Engineer: A phenylalanine in one of the target's loops lies against two aromatic side chains of our starting nanobody. The target is an RHS repeat-associated core domain-containing protein from Enterobacterales, possibly a single domain of it.

Target sequence: MHPDPIGLAGGINLYSYVPNPLSWSDPLGLKPCAPTGEFDRINVGKVYRVIRPDEDPLSGLFSLNPNNIKTAAGHVTSGSRSPSQFISATKDLSIAEKWTAKTGNRIVEIDLNKVPGGAIDISSPKGLDLLGNDFARRLAKGSAEVLFDAPVPAGAINIIK

Starting nanobody: QWQLVESGGGLVQAGGSLRLSCTASGFTNNIIYIGWYRQTAGNEREWVAWITGRGITNYADSVKGRFTISRDNAKNTVYLQMNSLKPEDTAVYYCAANVYSERRGTSKLYWGQGTPVTVSS

The two are predicted to dock like this:
Amino acid sequence: MHPDPIGLAGGINLYSYVPNPLSWSDPLGLKPCAPTGEFDRINVGKVYRVIRPDEDPLSGLFSLNPNNIKTAAGHVTSGSRSPSQFISATKDLSIAEKWTAKTGNRIVEIDLNKVPGGAIDISSPKGLDLLGNDFARRLAKGSAEVLFDAPVPAGAINIIK
Amino acid sequence: QWQLVESGGGLVQAGGSLRLSCTASGFTNNIIYIGWYRQTAGNEREWVAWITGRGITNYADSVKGRFTISRDNAKNTVYLQMNSLKPEDTAVYYCAANVYSERRGTSKLYWGQGTPVTVSS
């Protein structure tokens, strides 16, 4: 199954360059051959994110570019160079603590019980296999990474440091 | 070039209702969400609600069950229906658009001028 034979027609933000009407994030919707369809979701427990200084966890967490539809492997390997529809977090608080020790950025705890749809587990054994790319596997395993493919509601977020 | 134009603020008795409107125009980048914030004198702006392009909504605990955010895409307008208003809802209400900039590689909040709401007892 190929999600979209034109590739990222849904990843191309055609609305950004039209003077009218307004371009909204996520104009095409993600159904059903979404890049995350085969990954397991986790819906309980806690995950952690080191947030940027400009993020306001009291209002929620959002991907920077919801219209840039990437595979999980594409997201993991491109990092901040090409923001995607995903929001990254880690299952491992100690990884988040190491990252913030260098930057001083805040850590938030996300209660998956309060996140509709949970998080996509790309760092489980199955998730690592599905990434299909050794570089992506190394990065995702090293960060114990999970992905959100929708905004994280404010009620699920606690600032812990 | 871009605009966020709020309307609908005013004076209302406790228990009453108001509907705020925010019309967005002139944004050439993707809007991640449009939302409402409010500010009382001497305090920082407080988040109230947001709505995304998919129609996903979220609310601050202090307004859940009383306020409803909605969107009319044909008019590029977002509404905040405020019911069961309390004196503590008195504030200046700001429309905000969270917009991704490819040039910067980040997002930024853009603010309207604000519309005052006073809830009297």
């Amino acid at each position: 199954m190929h999600p979209d034979p034109i590739g990222l027609a849904g990843g191309i933000n055609l609305y950004s360059y039209v003077p009218n009407p307004l371009s909204w994030s996520d104009p095409l919707g993600l159904k059903p051959c979404a890049p995350t369809g085969e990954f397991d979701r986790i819906n309980v427990g806690k995950v952690y994110r080191v947030i940027r200084p400009d993020e306001d966890p009291l209002s929620g967490l959002f991907s920077l570019n919801p219209n840039n539809i990437k595979t999980a492997a594409g997201h993991v390997t491109s990092g901040s160079r090409s923001p995607s529809q995903f929001i990254s977090a880690t299952k491992d608080l100690s990884i988040a603590e190491k990252w913030t020790a260098k930057t001083g950025n805040r850590i938030v705890e996300i209660d998956l019980n309060k996140v509709p749809g949970g998080a996509i587990d790309i760092s489980s054994p199955k998730g690592l296999d599905l990434l299909g790319n050794d570089f992506a596997r190394r990065l995702a395993k090293g960060s114990a990474e999970v992905l959100f493919d929708a905004p994280v509601p404010a009620g699920a977020i606690n600032i812990i440091k | 070039q871009w605009q966020l134009v709020e309307s609908g603020g005013g004076l209302v008795q406790a228990g009453g209702s108001l509907r705020l409107s925010c019309t967005a125009s002139g944004f050439t980048n993707n809007i991640i969400y449009i939302g409402w914030y409010r500010q009382t004198a001497g305090n920082e702006r407080e988040w109230v609600a947001w709505i995304t392009g998919r129609g996903i909504t979220n609310y601050a605990d202090s307004v859940k069950g009383r306020f409803t955010i909605s969107r009319d895409n044909a008019k590029n307008t977002v509404y905040l229906q405020m019911n069961s208003l309390k004196p503590e809802d008195t504030a200046v209400y700001y429309c905000a658009a969270n917009v991704y900039s490819e040039r910067r590689g980040t997002s930024k909040l853009y603010w309207g001028q604000g519309t005052p709401v006073t809830v009297s007892s």

Analyst: Every structure and every verdict on binding here comes from computation, with no experimental measurement behind it. Residues are numbered sequentially along each chain, without an antibody scheme. Each design is compared with the reference, meaning the best design so far.

Engineer: Take p.Trp50Tyr + p.Arg54Asn, in the binder's CDR2. Trp50 rests against target Ser59, Phe62 and Pro151 and hydrogen-bonds to the Ser59 backbone. Arg54 forms a salt bridge with target Asp26.

Analyst: Predicted binding is greatly reduced, so the starting nanobody remains the reference. No reliable pose emerges. Losing the large indole ring or the positive charge could be responsible, but this design cannot separate them.

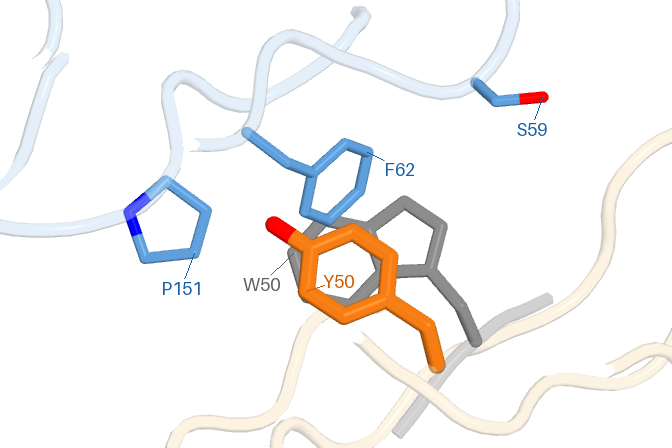
The p.Trp50Tyr site, with the old side chain gray, the new one orange, and target Ser59, Phe62 and Pro151 blue. These views use one predicted model apiece and draw its polar contacts as dashes; the text follows the consensus of the predictions, so the two can differ.

Engineer: What about p.Ile31Thr in CDR1? Ile31 touches target Leu22 and Trp24, and its backbone hydrogen-bonds with Ser23 and Ser25.

Analyst: It comes out far behind in the prediction, with no dependable placement on the target. Threonine keeps the same backbone groups, so its smaller, more polar side chain is the likelier cause.

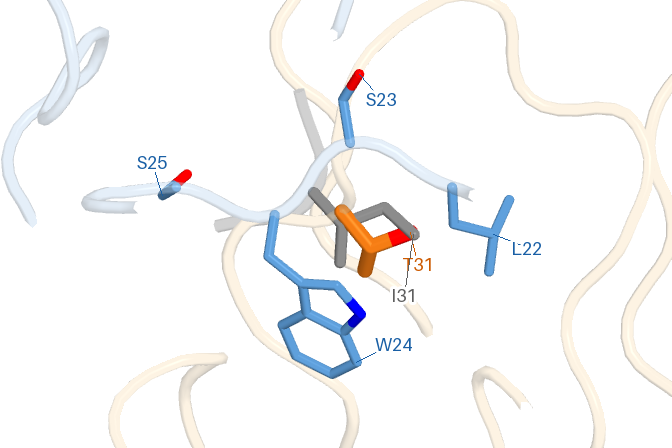
The p.Ile31Thr variant laid onto the earlier pose, beside target Leu22, Ser23, Trp24 and Ser25.

Engineer: In CDR2, Asn58 lies against target Pro153 and hydrogen-bonds to the Ala154 backbone. How does p.Asn58Asp fare?

Analyst: It is predicted to boost binding and becomes the reference. Asp58 keeps the same contacts while the pose moves: binder Phe27 and Ile31 leave target Leu22, and binder Asn30 loses its hydrogen bond to target Asn67. A carboxylate may accept the backbone hydrogen bond more strongly, though the contacts alone don't explain the gain.

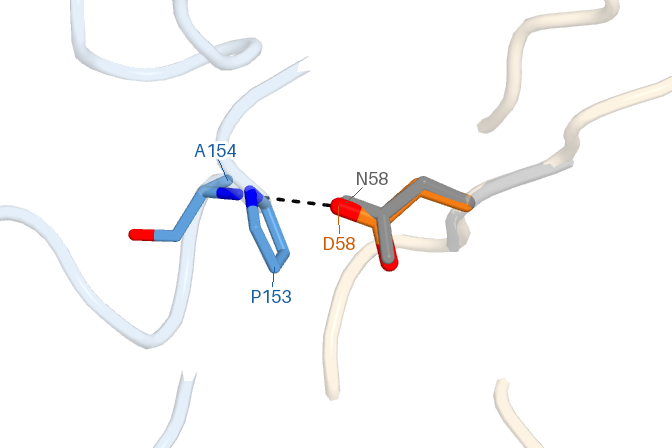
Target Pro153 and Ala154 around p.Asn58Asp, with the old binder laid onto the new pose.

Engineer: And p.Ile56Tyr + p.Thr106Ser? Ile56 in CDR2 touches target Pro151, and Thr106 in CDR3 touches target Asp54.

Analyst: The pair outperforms the reference in silico, and both are carried forward. Tyr56 covers target Ala150 as well as Pro151, while Ser106 stays against Asp54. The binder also resettles, with its Ile31 and Ile34 gaining contact with target Trp24. The broader ring plausibly helps, but neither substitution is tested alone.

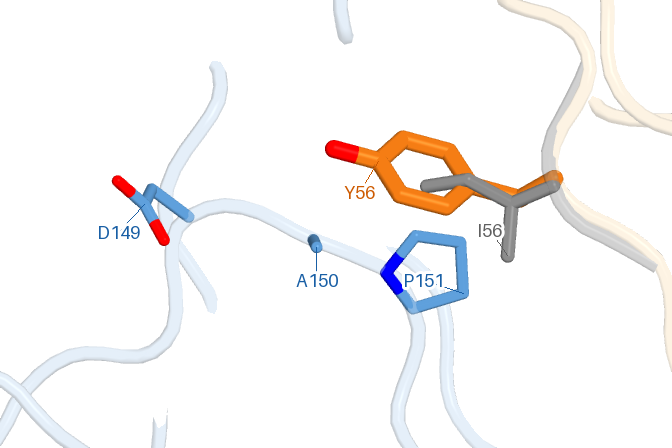
Target Asp149, Ala150 and Pro151 around p.Ile56Tyr, with the old binder laid onto the new pose.

Engineer: Ser107 in CDR3 hydrogen-bonds to target Asp54 through both backbone and side chain. What does p.Ser107Glu do?

Analyst: It is expected to reduce affinity sharply and is dropped. The pose is uncertain, but replacing a small hydrogen-bond donor with a longer, negatively charged side chain probably sets up repulsion with that aspartate.

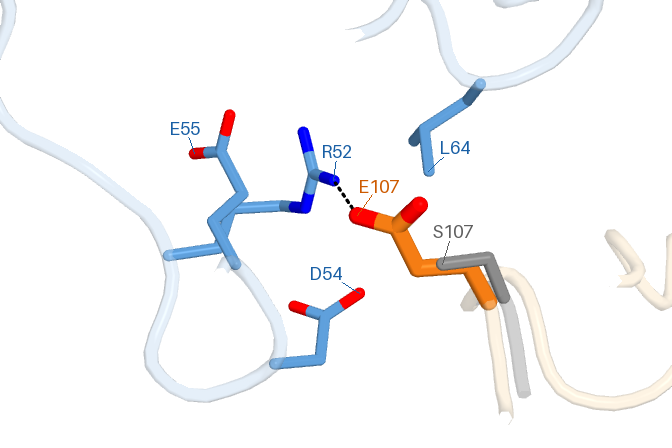
The p.Ser107Glu site with target Arg52, Asp54, Glu55 and Leu64.

Engineer: Consider p.Asp58Asn, which restores the original residue where Asp58 meets target Pro153 and the Ala154 backbone.

Analyst: Predicted binding is reduced, so aspartate stays. Asn58 makes the same contacts, and in an altered pose binder Phe27 and Ile31 gain backbone hydrogen bonds to target Ser23. Those additions apparently don't make up for the lost charge.

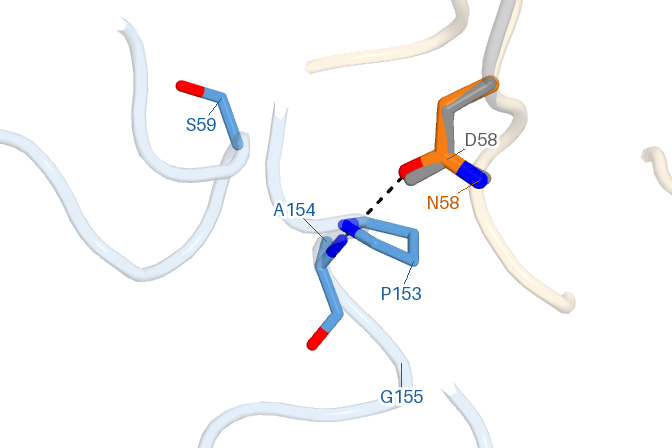
The p.Asp58Asn site with target Ser59, Pro153, Ala154 and Gly155.

Engineer: How about p.Thr28Gln + p.Thr52Val? Thr28 in CDR1 has no persistent target contact, and Thr52 in CDR2 only grazes target Trp24, Phe62 and Pro151.

Analyst: This design underperforms badly in silico and is set aside. Gln28 still has no regular partner, while Val52 sits against Phe62 and Pro151, so the contacts don't account for the loss. Either threonine might support the shape of its loop.

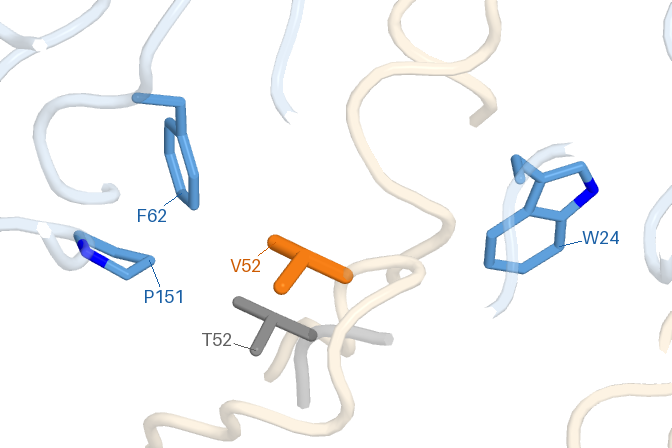
The p.Thr52Val site with target Trp24, Phe62 and Pro151.

Engineer: What happens with p.Trp50Met? It replaces the ring that touches target Ser59, Phe62 and Pro151 and bonds to the Ser59 backbone.

Analyst: It is predicted to diminish binding greatly, and no trustworthy pose results. Methionine is hydrophobic but lacks the flat indole and its NH donor, which probably both matter here. Trp50 stays.

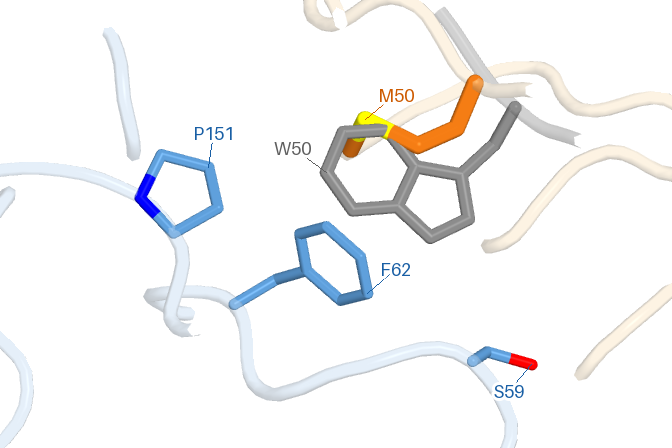
The p.Trp50Met site with target Ser59, Phe62 and Pro151.

Engineer: Glu102 in CDR3 makes no lasting contact with the target. What is the result of p.Glu102Ser?

Analyst: Predicted binding is essentially unchanged, and the reference keeps glutamate. Serine doesn't engage the target either, which suggests that this charge contributes little.

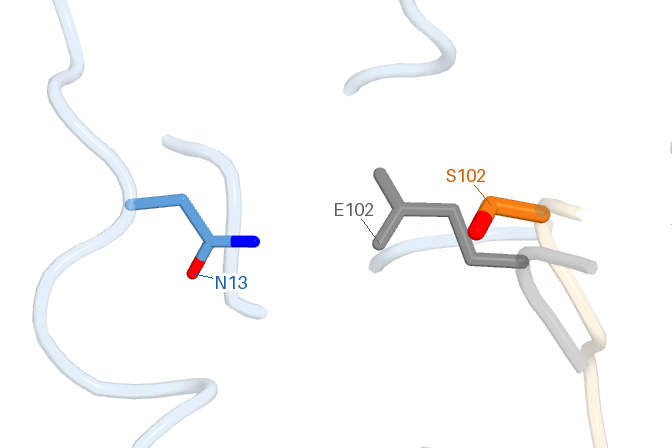
The p.Glu102Ser site with target Asn13.

Engineer: In the same loop, Gly105 just brushes target Leu64. How does p.Gly105Ile compare?

Analyst: It comes out ahead in the prediction and becomes the reference. Ile105 lies against target Arg81 and Pro83, probably burying the proline ring and the arginine's aliphatic stretch. As the pose adjusts, binder Ile31, Ile34 and Arg71 lose contact with target Trp24, so those contacts seem dispensable in this arrangement.

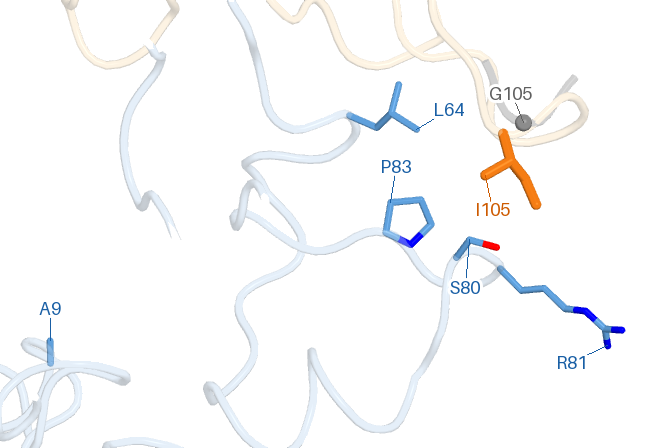
The p.Gly105Ile site with target Ala9, Leu64, Ser80, Arg81 and Pro83.

Engineer: Tyr33 in CDR1 leans on target Phe62. What about p.Tyr33Val?

Analyst: Predicted binding is severely reduced, and tyrosine is retained. There is no convincing pose to inspect, but a short, branched valine probably cannot reach the phenylalanine as an aromatic ring does.

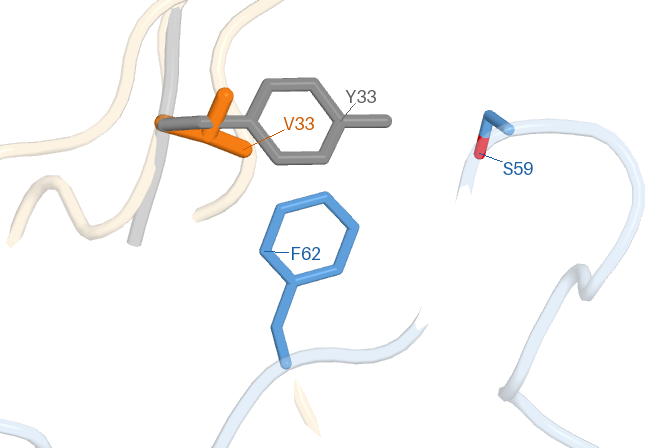
The p.Tyr33Val variant laid onto the earlier pose, beside target Ser59 and Phe62.

Engineer: Take p.Ile105Gly + p.Leu109Pro, both in CDR3. Ile105 touches target Arg81 and Pro83, while Leu109 has no consistent target partner.

Analyst: The design comes out far behind in the prediction, and neither substitution is kept. The pose changes, and Gly105 merely skims target Leu64. Losing the isoleucine's packing likely hurts, and proline may also distort the loop's base, but their shares are unknown.

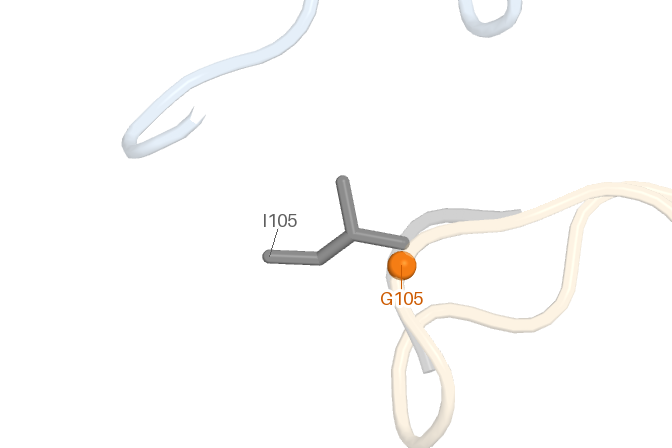
The p.Ile105Gly site, with the old binder laid onto the new pose and no target residue near enough to draw.

Engineer: Ile32 in CDR1 sits against target Phe62 and Leu64. What does p.Ile32Leu give?

Analyst: It is expected to reduce affinity substantially, so isoleucine stays. The binder repositions, with Leu32 touching target Leu64 and Pro66 but no longer Phe62. The two side chains are isomers, so the position of the branch seems to matter more than hydrophobicity alone.

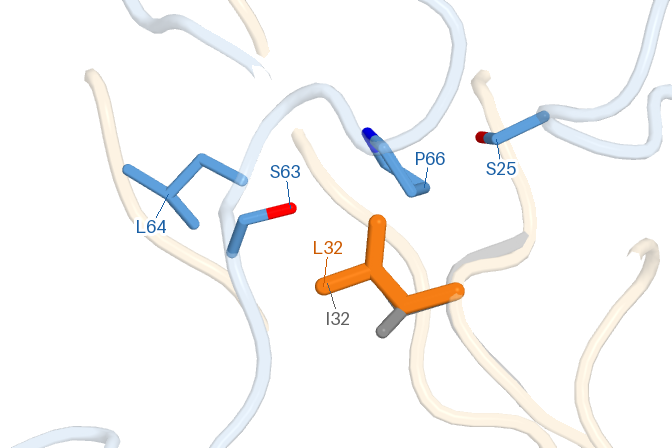
Target Ser25, Ser63, Leu64 and Pro66 around p.Ile32Leu, with the old binder laid onto the new pose.

Engineer: How does p.Asp58Asn behave now that the reference carries Ile105? Asp58 still meets target Pro153 and the Ala154 backbone.

Analyst: It underperforms in silico by a wide margin and is discarded. This time the complex has no well-defined pose. The preference for aspartate holds, and its size appears to depend on the rest of the binder.

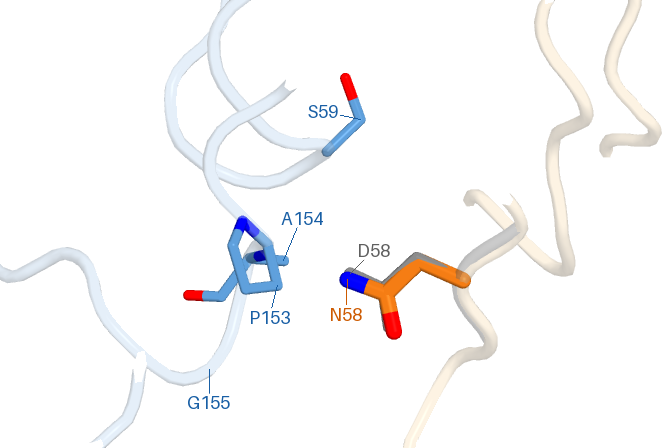
The p.Asp58Asn variant laid onto the earlier pose, beside target Ser59, Pro153, Ala154 and Gly155.

Engineer: And p.Ile32Phe, at the isoleucine that contacts target Phe62 and Leu64?

Analyst: It is predicted to diminish binding steeply, leaving the reference as it is. No reliable pose is found. Together with the leucine result, this suggests a space that suits isoleucine's beta-branched shape and accommodates other hydrophobic shapes poorly.

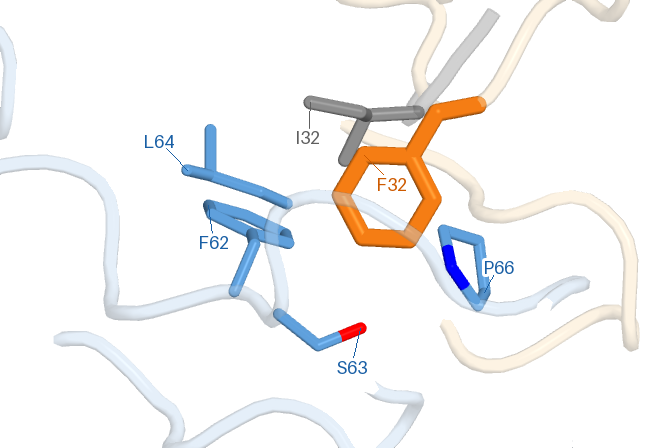
The p.Ile32Phe variant laid onto the earlier pose, beside target Phe62, Ser63, Leu64 and Pro66.

Engineer: What of p.Tyr33Trp, where the binder's tyrosine rests on target Phe62?

Analyst: Predicted binding is about the same, so Tyr33 remains. Trp33 keeps the Phe62 contact despite a shift in pose. Set beside the valine result, this implies that an aromatic face matters more than tyrosine's hydroxyl.

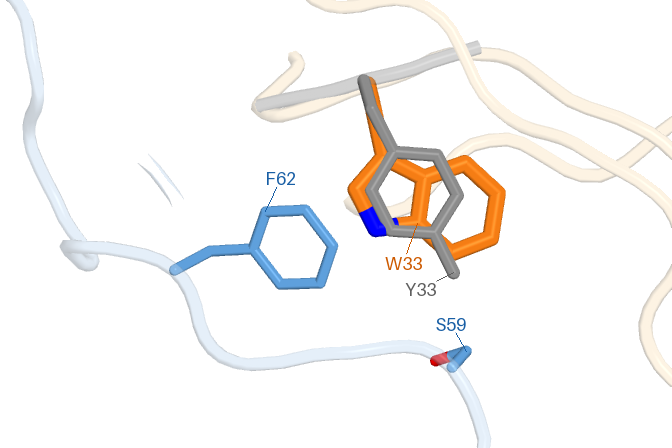
The p.Tyr33Trp site with target Ser59 and Phe62.

Engineer: How does p.Asp58Val fare? The aspartate touches target Pro153 and accepts a hydrogen bond from the Ala154 backbone.

Analyst: Predicted binding is greatly reduced, with no credible pose, and Asp58 stays. Valine's side chain cannot accept that hydrogen bond. Asparagine can, yet also trails, so a charged acceptor is probably what suits this spot.

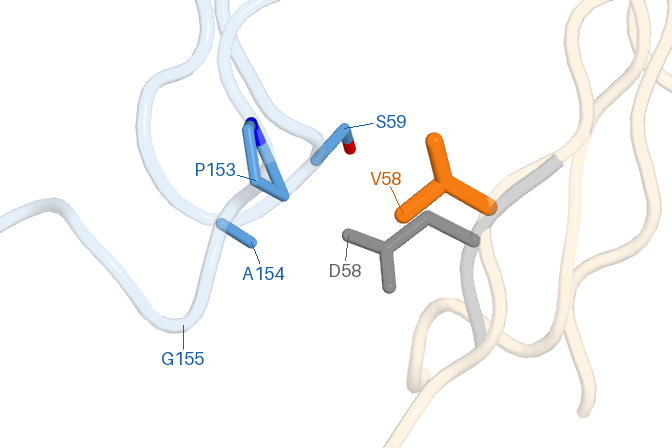
The p.Asp58Val site with target Ser59, Pro153, Ala154 and Gly155.

Engineer: Which design is best overall?

Analyst: The one carrying p.Ile56Tyr + p.Asn58Asp + p.Gly105Ile + p.Thr106Ser. It comes out far ahead of the starting nanobody in the prediction, and its interface is modelled with confidence.

Final sequence: QWQLVESGGGLVQAGGSLRLSCTASGFTNNIIYIGWYRQTAGNEREWVAWITGRGYTDYADSVKGRFTISRDNAKNTVYLQMNSLKPEDTAVYYCAANVYSERRISSKLYWGQGTPVTVSS

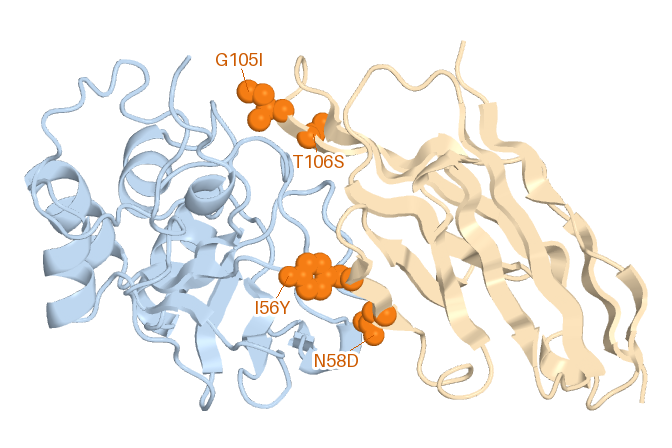
The whole final complex, with the target pale blue, the binder pale orange and the side chains that differ from the start as orange spheres.

Engineer: So what does this target want from a binder?

Analyst: The predictions favor a closely fitted hydrophobic cluster around target Phe62. On the binder, that means isoleucine at 32, tyrosine or tryptophan at 33, and tryptophan at 50, which also bonds to the target's Ser59 backbone. Thr52 completes the cluster.

Along target Ala150 to Ala154, they favor aspartate at binder position 58, accompanied by framework Trp47 and by Tyr56, whose benefit appears only jointly with Ser106. In CDR3, they favor Ile105 against target Arg81 and Pro83, and small polar residues, Ser106 and Ser107, facing target Asp54. Binder Tyr100, never varied, covers target Leu64, Asn65 and Pro83.

They argue against reshaping Ile32, removing the aromatic ring at 33 or 50, neutralizing Asp58, or placing an acidic residue at 107. The pairs Gln28 with Val52 and Gly105 with Pro109 are also disfavored. Extra contacts alone don't ensure better predicted binding: on this site, made mostly of loops, side-chain shape and charge appear to count for more.